A minibinder against a Tsukamurella Mce-associated membrane protein

The starting design is a helical minibinder of 67 residues that lays its second helix across an Mce-associated membrane protein from Tsukamurella.

Target: MSRTAIVLTAAATAAVALGSAAPAIADPGDAQTVRRIACEQYAVGASTFDYRDLRSWQQRLKQGVSPELSAKYDHTVGAMNQVLQPLQWVSTGRFAGAETQDLGNGVWRAKCFINVHATNTQAPQGRTTTTQYVITLDKNRGWLITDVGGDPAGQ

Starting binder: MSRIEIFRALSKSDRELIRTHLAAIRKFFLEKLGLSADGVESEDEEDRLFMRVIESIDEEIDEAERQ

On that helix, the binder's L17, I18 and H21 meet a helical stretch of the target that includes Y73, T76 and M80, while A24 through K32 reach its strands and loops. From the first helix, F7 rests on target A79. From the third, D47 meets target Q122, and F50 lies against P86, L87 and Q122. The structures and binding effects described here, however plausible, are all computed rather than measured. Each step modifies the best design so far, the reference, and is compared with it.

The first step combines L17W and T20H, and the predicted effect is strongly negative. In the reference, L17 lies against target L69, K72 and Y73, and T20 against V148 and G149. The variant cannot be placed reliably. Both side chains grow, so crowding is plausible, but either could be responsible.

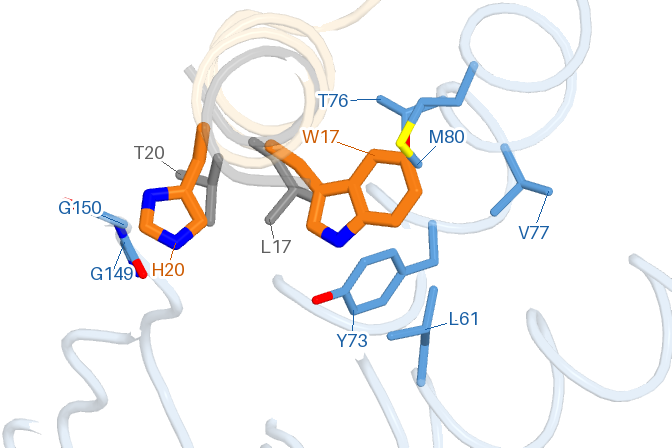
L17W and T20H overlaid on the reference pose near target Y73, T76 and G149, with old side chains gray, new ones orange and target residues blue. Only one of the repeated predictions is pictured each time, with dashes for its possible hydrogen bonds; the discussion ignores those that don't recur across predictions.

With T20L and H21F, computed binding drops sharply, and no dependable pose emerges. H21 sits against target W57, Y73 and M80 and hydrogen-bonds to Y73. Phenylalanine keeps a ring but cannot make that bond, which may matter, although T20L could contribute as well.

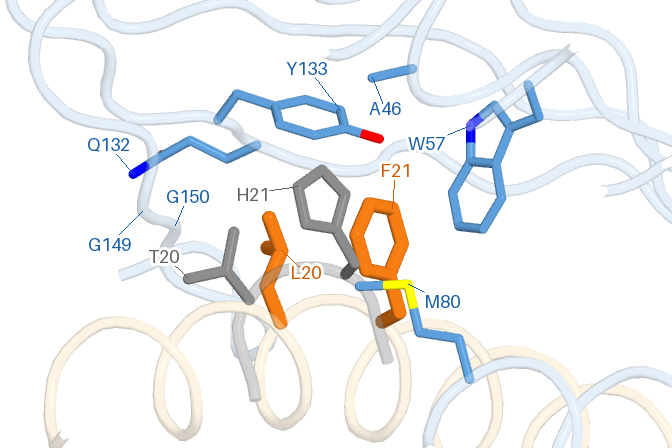
H21F and T20L with target W57, M80, Y133 and G149.

I18H with A24Y comes out far behind in the prediction. I18 normally covers target T76 and M80, and A24 touches T131. The new placement is uncertain, but a polar histidine seems a poor partner for methionine, and the tyrosine may not fit beside the strand.

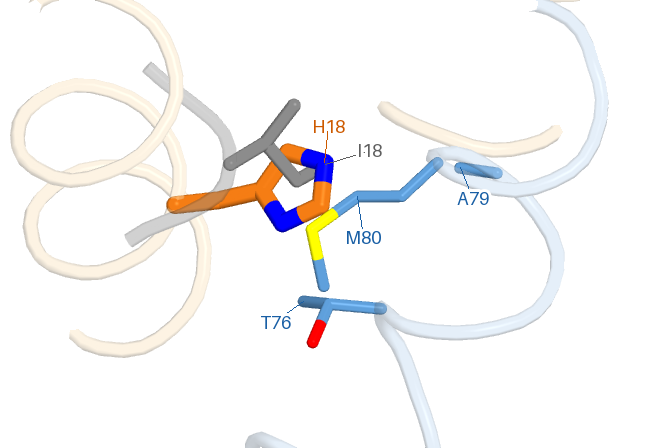
I18H overlaid on the reference pose, beside target T76, A79 and M80.

I54V leaves computed binding essentially unchanged. Neither side chain makes steady contact with the target here, so trimming a methyl group probably matters little. Elsewhere, binder K32 gains a hydrogen bond to the backbone of target Q122. The starting design remains the reference.

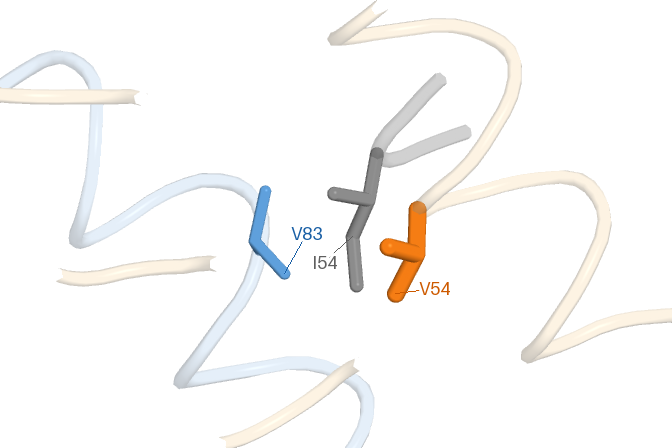
I54V and target V83.

Next come A24R, F29S and K32Q, and the modelled interaction gets much stronger. Where A24 touched target T131, arginine reaches Y133 and hydrogen-bonds to the backbone of G149. S29 gives up the phenylalanine's contacts with L87 and Q122 and only grazes W89. Q32 keeps the lysine's contact with R127 and adds a hydrogen bond to N120, while removing a positive charge from beside that arginine.

The pose also shifts. Binder F50 reaches target N120 and V53 reaches L87, while K27 and E31 lose their hydrogen bonds to T130 and T129. Better polar pairing could explain the gain, but no single replacement can take the credit. All three enter the new reference.

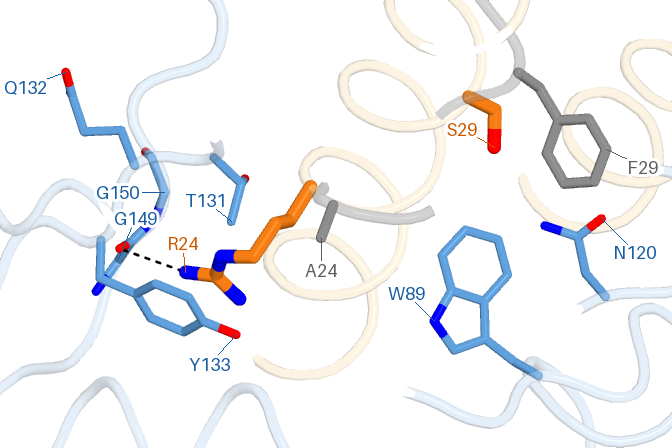
A24R and F29S with target W89, N120, Y133 and G149.

For F7G with F50E, the predicted effect is heavily negative, and the binder has no well-defined position. Glycine removes the ring resting on target A79 and may loosen the first helix. Glutamate puts a charge where F50 met L87, N120 and Q122. Either could undermine the interface.

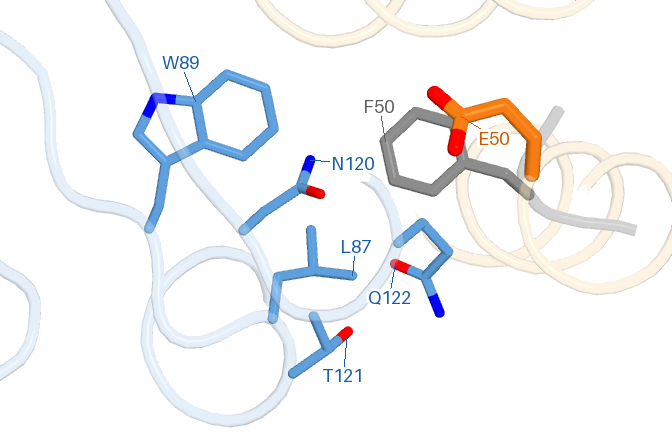
F50E among target L87, W89, N120 and Q122.

I18F alone sends computed binding a long way down. Isoleucine covers target T76, A79 and M80; phenylalanine keeps the latter two but trades T76 for V83. Nearby, binder D14 loses its salt bridge to target K72, and S13 its backbone hydrogen bond to the same lysine. The ring apparently disturbs this end of the helix, so hydrophobicity alone seems insufficient.

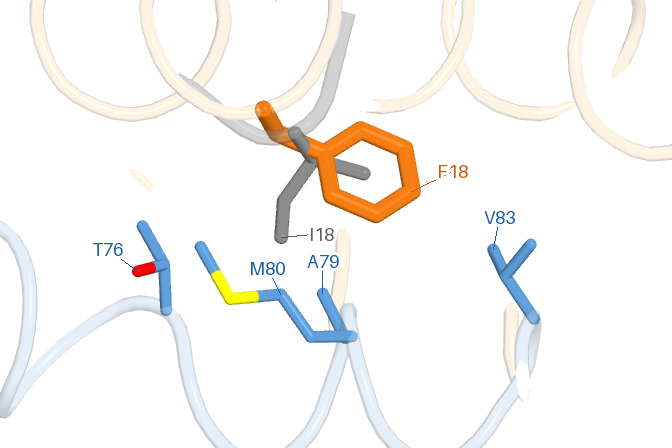
I18F against target T76, A79, M80 and V83.

L22K together with F50R falls far behind in the prediction. L22 only brushes target V83 in the reference, whereas F50 is well engaged with L87 and the neighbouring loop. No trustworthy pose is available, though two new charges near hydrophobic surface could be costly.

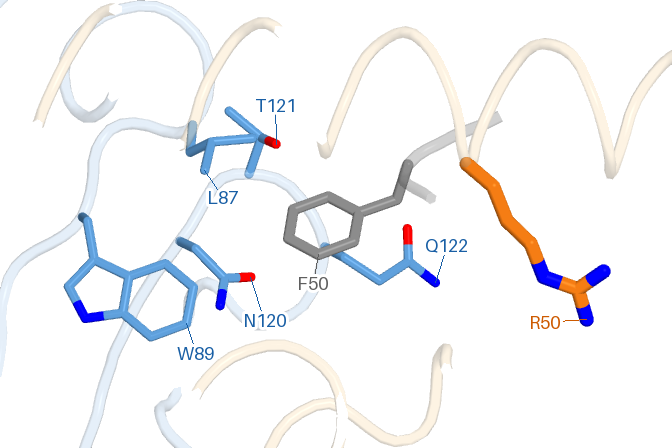
F50R overlaid on the reference pose, near target L87, N120 and Q122.

The modelled interaction becomes much weaker with D14N, E46F and I57F, leaving the placement unresolved. D14 pairs with target K72 and hydrogen-bonds to H75, and neutral asparagine cannot preserve the salt bridge. The phenylalanines add bulk where E46 skimmed target Q122 and I57 met V83. The three effects cannot be separated.

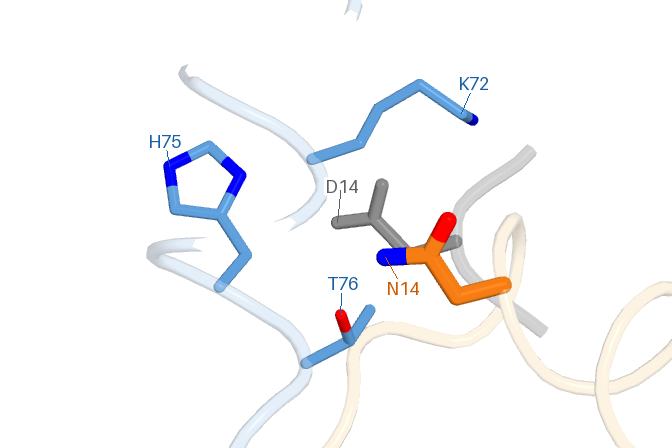
D14N overlaid on the reference pose, beside target K72, H75 and T76.

Pairing R24A with L33N has a negative predicted effect. Alanine loses the arginine's contact with target Y133 and its bond to the G149 backbone, retaining only a faint touch on T131. N33 loses the leucine's marginal contact with Q122. This suggests that R24 contributes to the earlier gain, although it is not changed alone.

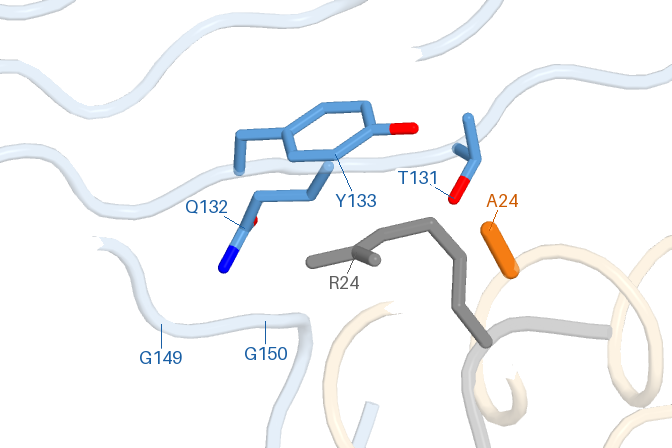
R24A opposite target T131, Y133 and G149.

With D47L, computed binding falls steeply. Aspartate hydrogen-bonds to target Q122, while leucine can only lean against it. Binder T20 also leaves target G149, and new contacts elsewhere, including I25 with L87, do not compensate. The likely lesson is that this exposed glutamine prefers a polar partner.

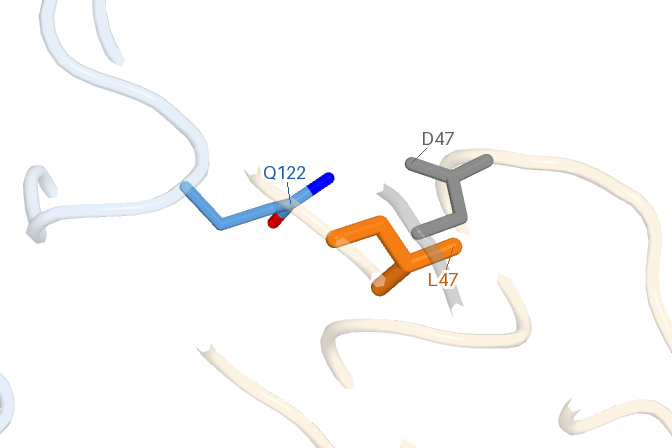
D47L next to target Q122.

I18A with I25Y makes the modelled interaction far weaker. A18 retains only target M80, while Y25 extends beyond the isoleucine's contact with W89 to F49 and L84. The pose shifts, and binder S13 and D14 lose their backbone hydrogen bond and salt bridge to target K72, as they did with I18F. The larger residue may displace the helix, or the smaller may leave it unsupported.

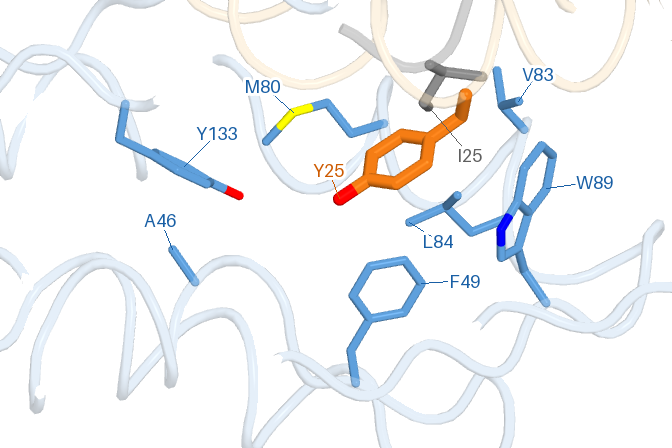
I25Y among target F49, M80, L84 and W89.

F50R, now on its own, comes out far behind in the prediction. Arginine hydrogen-bonds to the backbone of target L87 but loses the ring's packing against L87, N120 and Q122. Extra contacts from binder R24 and I25 do not rescue it. A hydrogen bond seems a poor exchange for a broad, flat surface here.

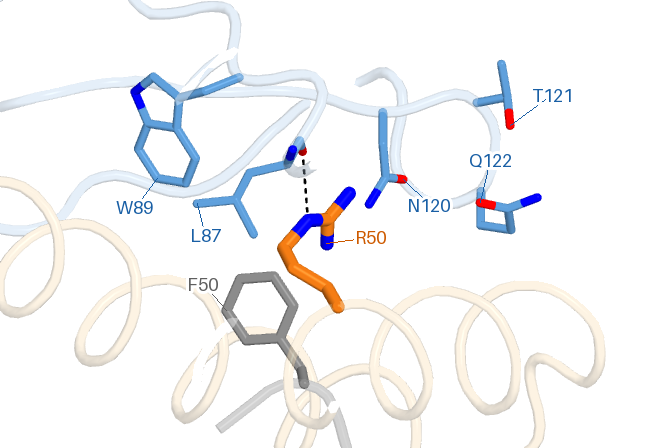
F50R with target L87, W89, N120 and Q122.

Combining F7Y and F50L gives a strongly negative predicted effect, with no reliable pose. Tyrosine adds a hydroxyl to the ring beside target A79, and leucine keeps position 50 hydrophobic but smaller. The result fits a need for the ring at 50, though F7Y could also be at fault.

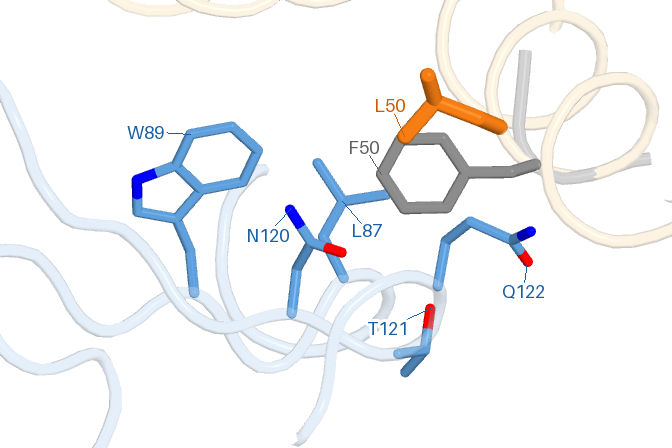
F50L overlaid on the reference pose, near target L87, N120 and Q122.

With F28Q, computed binding goes up. Phenylalanine contacts target W89, V116, A118 and T129, whereas glutamine keeps only W89, and binder I25 regains L84. The contacts alone do not explain the gain; perhaps a slimmer, flexible side chain lets the helix settle better. F28Q joins the reference.

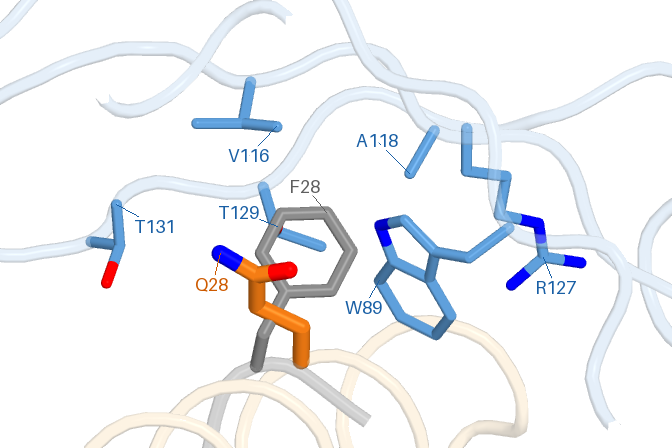
F28Q with target W89, V116, A118 and T129.

E46G with D47N comes out ahead in the prediction. G46, like the glutamate, scarcely reaches target Q122. N47 preserves the hydrogen bond to Q122, and binder Q32 gains contact with target A123. Removing two neighbouring negative charges while keeping a polar partner may help, though the individual contributions are unknown. Both replacements are kept.

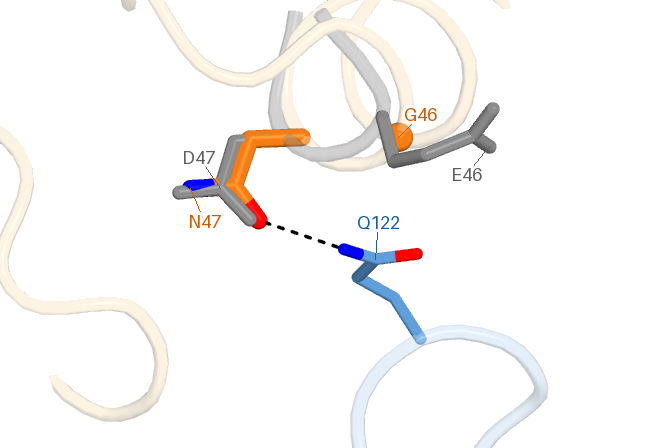
D47N and E46G beside target Q122.

The best design overall therefore carries A24R, F28Q, F29S, K32Q, E46G and D47N. Its predicted binding is far stronger than that of the start, and its interface is modelled with confidence.

Final binder: MSRIEIFRALSKSDRELIRTHLARIRKQSLEQLGLSADGVESEDEGNRLFMRVIESIDEEIDEAERQ

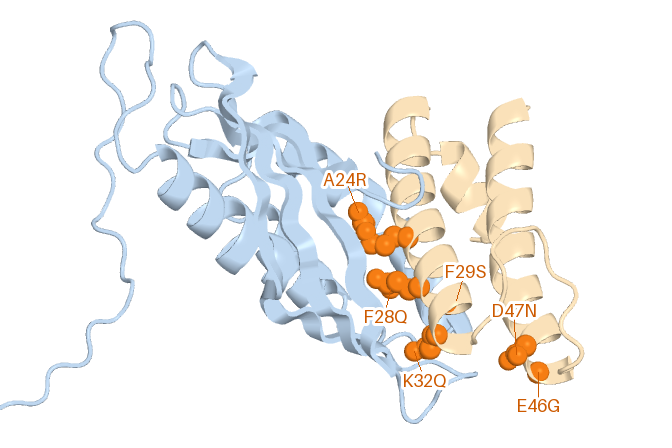
The final complex, with the target pale blue, the binder pale orange and side chains that differ from the start as orange spheres.

The predictions favor a closely fitted hydrophobic centre with polar partners around it. Along the target's helical face, they favor keeping binder L17 against K72 and Y73, a medium-sized branched I18 against T76, A79 and M80, H21 against W57 and M80, and an acidic D14 paired with K72. Binder I25 meets target W89, and aromatic F50 covers L87 and the N120 and Q122 loop. Among these, only positions 18 and 50 have support from single replacements.

Toward the target's strands and loops, the favored binder residues are a long R24 reaching Y133 and the G149 backbone, glutamine at 28 beside W89, a small S29, Q32 bonding to N120, and a hydrogen-bonding residue such as N47 facing Q122. Apart from Q28, these entered in combination. The predictions argue against extra bulk at 18, a charge in place of the ring at 50, and a purely hydrophobic side chain at 47. They also caution against adding aromatic rings simply to touch more of this target.